# Shaping an antibody against a DUF7683 domain-containing protein

The target is a DUF7683 domain-containing protein from Gammaproteobacteria: MSNAIDGIKRAVAGYSKFANESGTHNIEVDYELKPIKLSLLQEWFDVDPEDEDVAARYLINSIEINEEQAKALQPYVIDGVIDLDKYDFRLECYTDE

The starting antibody Fv, numbered sequentially along its heavy (H:) and light (L:) chains: VH: EVKLVESGGGLVQPGGSLRLSCATSGFTFSDYHMAWVRQPPGKALEWLAFIRTESEGGTTDYSASVKGRFTISRDNSQSILYLQMNTLRAEDSATYYCARVSVKSEKYDYWGQGTLVTVSA VL: QVLMTQTPLSLPVSLGDQASISCRSSQSFPPRYELIGLEWYLQKPGQSPKLLIYKNILLYSGVPDRFSGSGSGTDFTLKISRVEAEDLGVYYCFQGFYPPYTFGGGTKLEIK

The structures here are modeled, so every effect on binding is a prediction rather than a measurement.

## The light-chain loops and CDR-H3

What happens with L:E34S and L:L59P? In CDR-L1, L:E34 hydrogen-bonds to target T95 (target residues carry no prefix), while L:L59 in CDR-L2 has no consistent contact.

Prediction: The variant is predicted to bind more tightly and becomes the running best. The serine grazes I60 and C93, the proline grazes M1, and L:Y33 shifts from E92 to T95. Shedding a negative charge near an acidic target may help, though either replacement could be responsible.

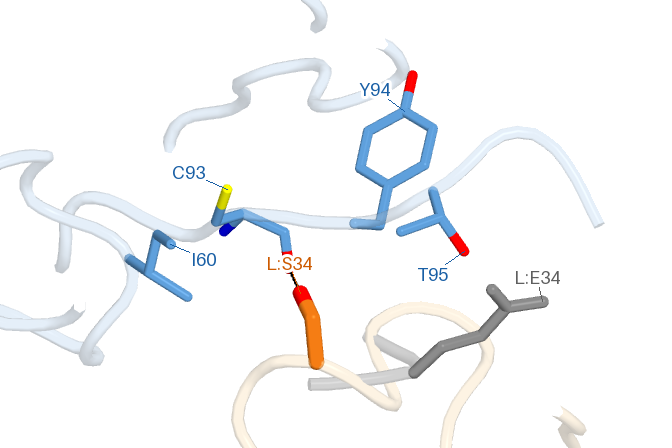
L:E34S, with the old side chain gray, the new one orange, and target I60, C93, Y94 and T95 blue. The close-ups each come from a single predicted structure, whose polar contacts are dashed; the text goes by what most predictions agree on, which may be fewer bonds.

What about H:K104N, H:S105E and L:L35F together? In CDR-H3, the H:K104 backbone hydrogen-bonds to N61, and H:S105 bonds to D53 and N61. L:L35 brushes I60 and C93.

Prediction: Predicted binding is far weaker, and the complex cannot be modeled reliably. A glutamate beside D53 plausibly causes repulsion, but the other replacements may contribute.

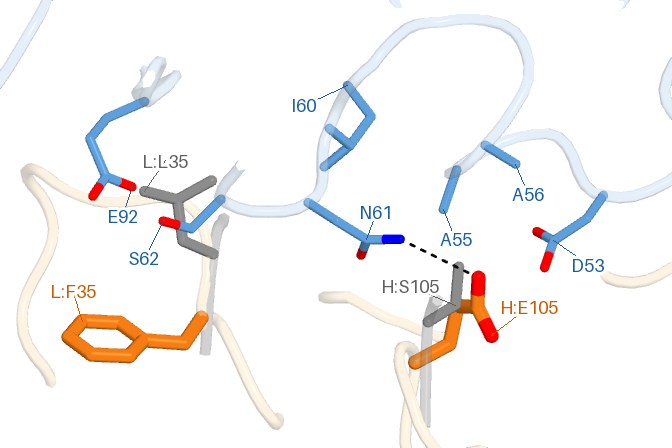
H:S105E and L:L35F, with target D53, I60, N61 and E92.

How does the antibody fare with L:Y33S and L:Y101P? L:Y33 rests against T95 and hydrogen-bonds to it, while L:Y101 in CDR-L3 has no stable partner on the target.

Prediction: Predicted binding is stronger, and both replacements carry forward. The serine lightly contacts Y15 and E92, and the proline makes no lasting contact. Elsewhere, salt bridges form from H:K104 to D51 and from L:R32 to E32, and L:P30 meets I27. Losing bulk may let the antibody settle differently.

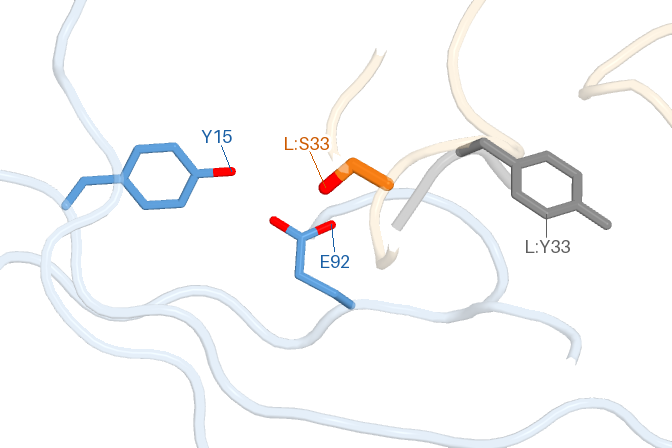
L:Y33S near target Y15 and E92, with the old binder overlaid on the new pose.

## Around CDR-L2

What do L:Y54L and L:L58D do? The framework residue L:Y54 hydrogen-bonds to D53 and the backbone of V54 and A55, and leans on A55. L:L58 lies against V54, A55 and I60.

Prediction: This variant is predicted to bind much more weakly, with no dependable bound arrangement. Leucine cannot supply tyrosine's hydrogen bonds, and aspartate brings charge to a hydrophobic patch, so both are plausible causes.

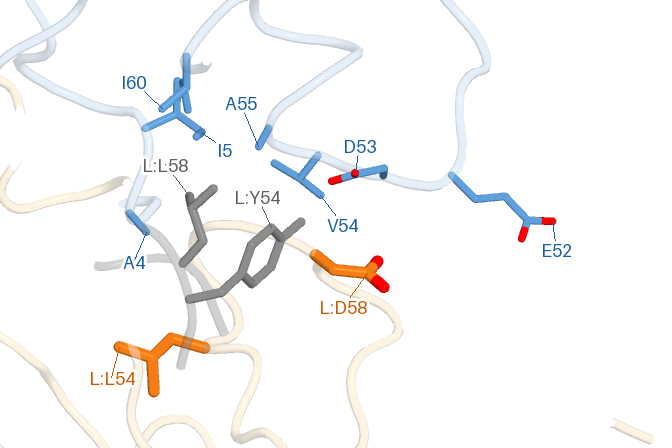
L:Y54L and L:L58D overlaid on the earlier pose, with target D53, V54, A55 and I60.

How do the aromatic replacements L:K55Y and L:I57F fare? L:K55 lies along I60 and hydrogen-bonds to N61, while L:I57 skims A4 and T95.

Prediction: Predicted binding is weaker. The tyrosine contacts I60 and N61, and the phenylalanine contacts A4 and I8. However, N61 loses its hydrogen bonds to L:55, H:K104 and H:S105, which the added packing probably cannot repay.

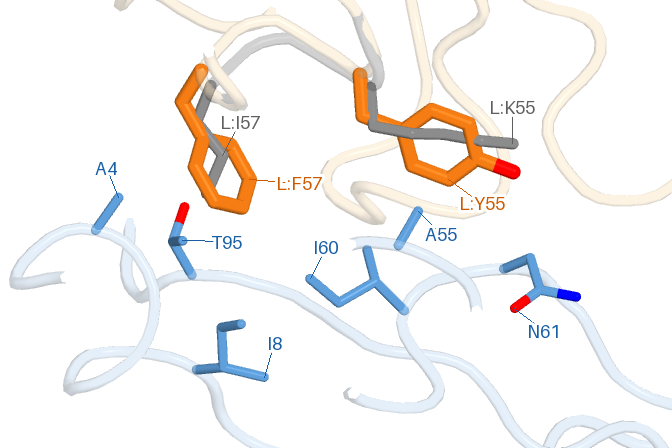
L:K55Y and L:I57F, with target A4, I8, I60 and N61.

## The acidic patches and their neighbors

What follows from L:R32G with L:Y54R? L:R32 forms salt bridges with D30 and E32 and touches A11 and Y94. L:Y54 hydrogen-bonds to the D53–A55 stretch.

Prediction: Much weaker binding is predicted, and no trustworthy complex emerges. Glycine removes the salt-bridging side chain, and arginine may fit the tyrosine's site poorly despite a charge that suits D53. Their effects cannot be separated.

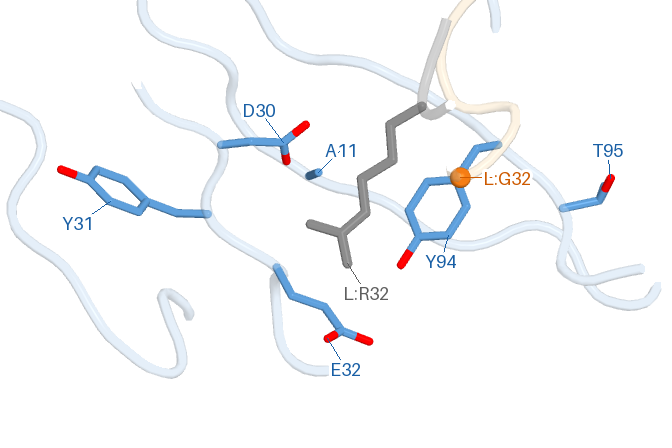
L:R32G overlaid on the earlier pose, with target A11, D30, E32 and Y94.

What comes of H:S102T, L:I36T and L:Y98F? The original residues, in CDR-H3, CDR-L1 and CDR-L3 respectively, make no consistent target contact.

Prediction: The variant is predicted to bind more tightly, and all three join the running best. Only L:T36 reaches the target, grazing E92. L:R32 gains a hydrogen bond to the D30 backbone, and the L:G71 backbone gains one to E97. The benefit may be indirect, through loop positioning.

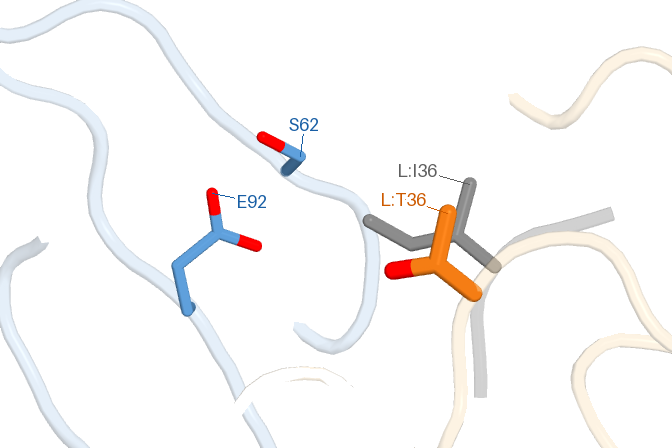
L:I36T beside target S62 and E92.

What if H:K104R, L:S34G and L:K55Y are combined? H:K104 pairs with D51 and bonds to N61 through its backbone. L:S34 now hydrogen-bonds to the T95 backbone, and L:K55 touches A55 and I60 while bonding to N61.

Prediction: Predicted binding is far weaker. The arginine bridges D51 and D53, and the tyrosine keeps a bond to N61, but the glycine merely brushes C93. H:S105 loses its bonds to D53 and N61, and H:K107 loses its salt bridge to D53. The arginine may be displacing its neighbors, though L:K55Y also appears in an earlier setback.

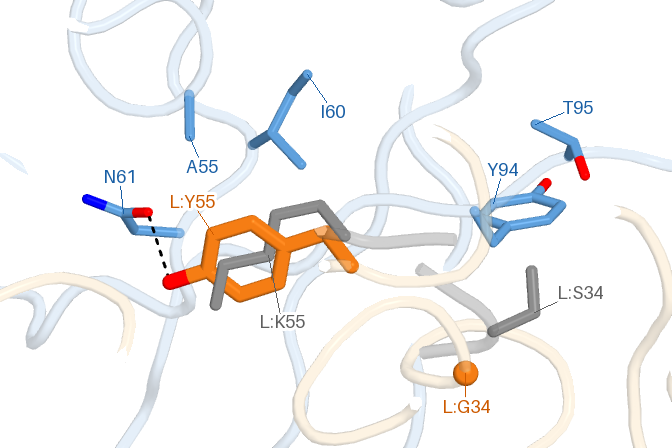
L:K55Y and L:S34G, with target A55, I60, N61 and T95.

What does L:L35Y do alone? This CDR-L1 leucine nestles against I60, C93, Y94 and T95.

Prediction: The antibody is predicted to bind more weakly. Tyrosine keeps those contacts and adds a hydrogen bond to the A4 backbone. Despite other gains, the H:K104–D51 salt bridge and L:P30–I27 contact disappear, suggesting that the larger ring shifts the wider interface.

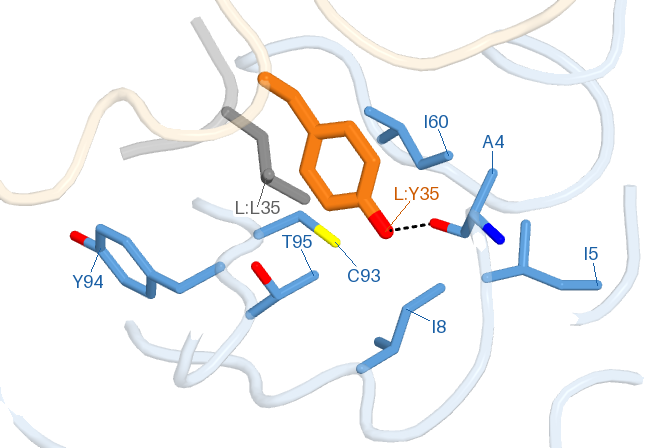
L:L35Y among target A4, I60, C93, Y94 and T95.

And H:S105R alone? The serine hydrogen-bonds to both D53 and N61.

Prediction: Binding is predicted to be far weaker. Arginine forms a salt bridge with D53, touches A55 and bonds to N61. Yet H:K104 loses its links to D51 and N61, and H:K107 its bridge to D53. A small residue here apparently leaves room for both lysines to engage.

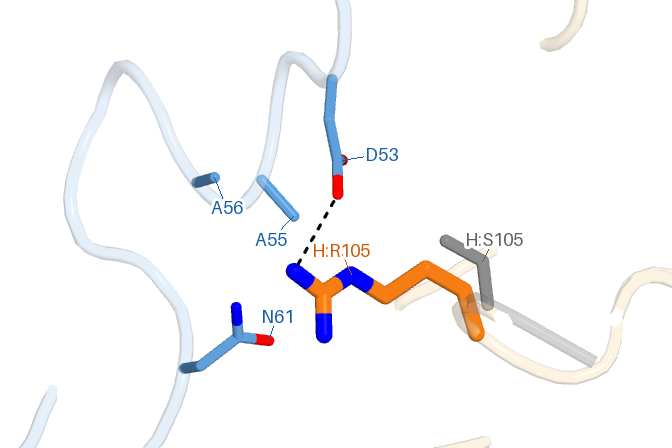
H:S105R near target D53, A55 and N61, with the old binder overlaid on the new pose.

## CDR-L1 and the target's strands

What is the effect of L:R32V with L:L58F? L:R32 lies across A11, D30, E32 and Y94, bonding to the D30 backbone and pairing with E32. L:L58 covers V54, A55 and I60.

Prediction: Predicted binding is weaker. Valine touches D30, E92 and Y94 without polar bonds, while phenylalanine trades A55 for I5. Losing the bonds to the acidic pair is a likely cost, although the ring may also matter.

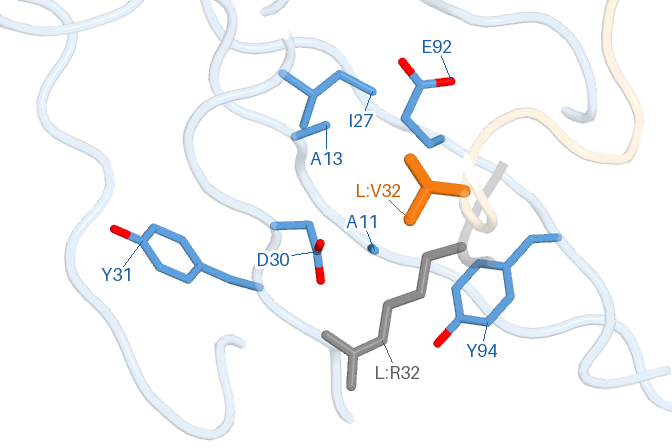
L:R32V, with target A11, D30, E92 and Y94.

How about L:R32H with L:P99I? The arginine starts from the same contacts, and L:P99 in CDR-L3 rests on T24.

Prediction: Predicted binding is about the same, so the running best stands. Histidine preserves the packing and hydrogen-bonds to D30 and E32, while isoleucine loses touch with T24. Hydrogen bonds may be able to stand in for the salt bridge here.

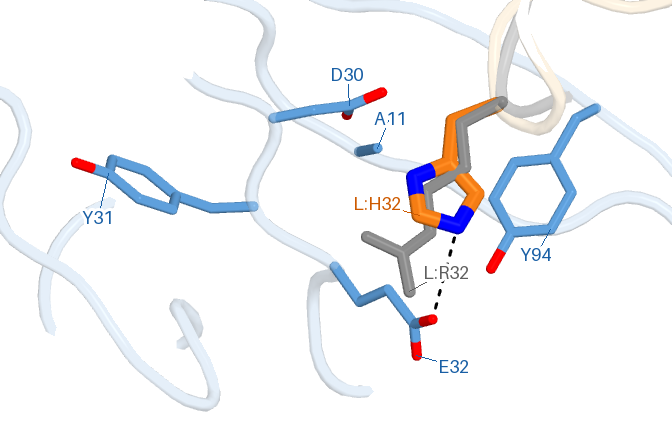
L:R32H, with target A11, D30, E32 and Y94.

Where do L:S33D, L:L35M and L:L58I lead? L:S33 now hydrogen-bonds to E92, L:L35 contacts I60 and C93–T95, and L:L58 covers V54, A55 and I60.

Prediction: This variant is predicted to bind more weakly. Aspartate puts a negative charge near E92, methionine retains only I60, and isoleucine keeps the leucine's partners. Repulsion and lost packing are both reasonable explanations.

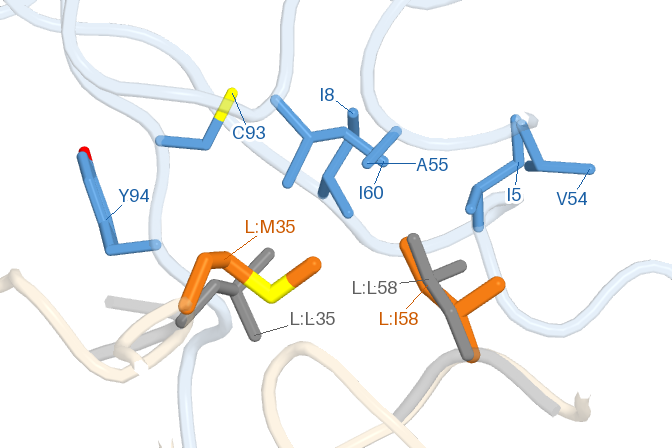
L:L35M and L:L58I, with target V54, A55, I60, C93 and Y94.

What does L:S33G do by itself? The serine's partner is again E92.

Prediction: Weaker binding is predicted. Glycine makes no lasting contact, and L:R32 loses its hold on A11 and the D30 backbone. A more flexible loop may position its neighbors less well.

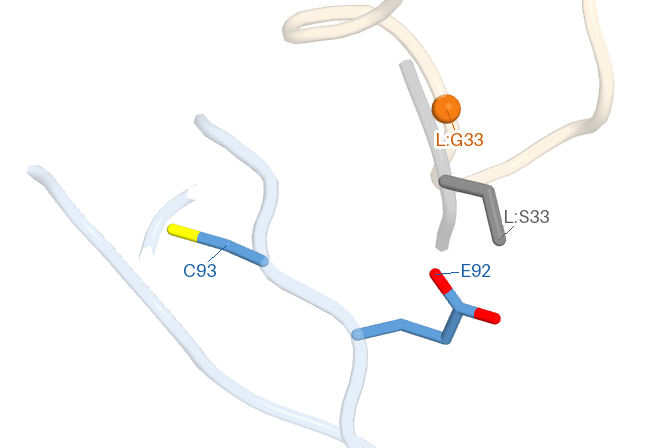
L:S33G beside target E92 and C93.

What does L:S34N do next door? This serine hydrogen-bonds to the T95 backbone.

Prediction: The variant is predicted to bind more tightly and becomes the running best. Asparagine bonds to both the backbone and side chain of T95. That appears to outweigh losing the L:S33–E92 bond and the L:R32 contacts with A11 and the D30 backbone.

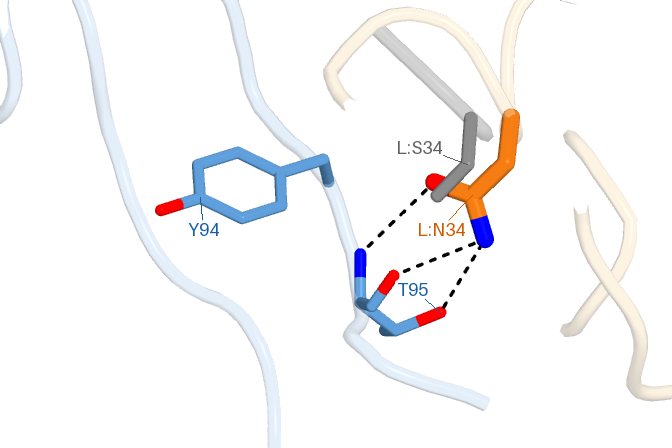
L:S34N beside target Y94 and T95.

## What this target wants

The best design overall carries H:S102T, L:Y33S, L:E34N, L:I36T, L:L59P, L:Y98F and L:Y101P, and is predicted to bind far more tightly than the starting antibody.

Its sequence: VH: EVKLVESGGGLVQPGGSLRLSCATSGFTFSDYHMAWVRQPPGKALEWLAFIRTESEGGTTDYSASVKGRFTISRDNSQSILYLQMNTLRAEDSATYYCARVTVKSEKYDYWGQGTLVTVSA VL: QVLMTQTPLSLPVSLGDQASISCRSSQSFPPRSNLTGLEWYLQKPGQSPKLLIYKNILPYSGVPDRFSGSGSGTDFTLKISRVEAEDLGVYYCFQGFFPPPTFGGGTKLEIK

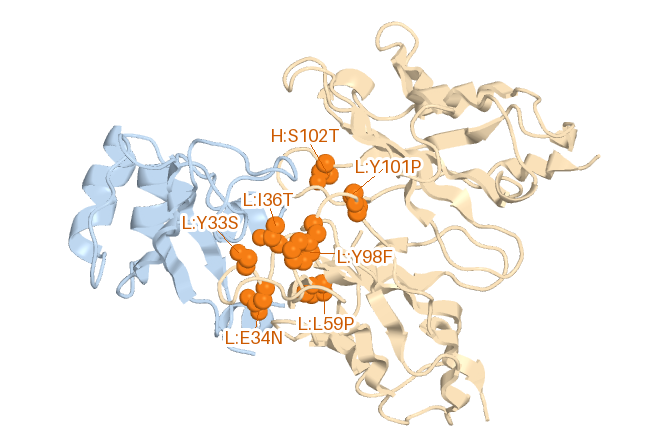
The final complex, with the target pale blue, the binder pale orange, and changed side chains as orange spheres.

Around target D51, D53 and N61, the predictions favor a small polar H:S105 flanked by H:K104 and H:K107, with L:K55 also bonding to N61. They favor keeping tyrosine at L:54 against D53–A55 and leucine at L:58 on the hydrophobic V54, A55 and I60 patch, although that evidence comes from combined replacements.

Along the strands, they favor a hydrogen-bond donor at L:32 for D30 and E32, either arginine or perhaps histidine. Serine suits L:33, asparagine at L:34 engages T95, and leucine at L:35 fits against C93 and Y94.

The predictions disfavor acidic side chains beside D53 or E92, glycine at L:32 through L:34, and extra bulk at H:105 or L:35. A larger residue can gain contacts of its own while costing its neighbors theirs, so each replacement is best judged across the whole interface.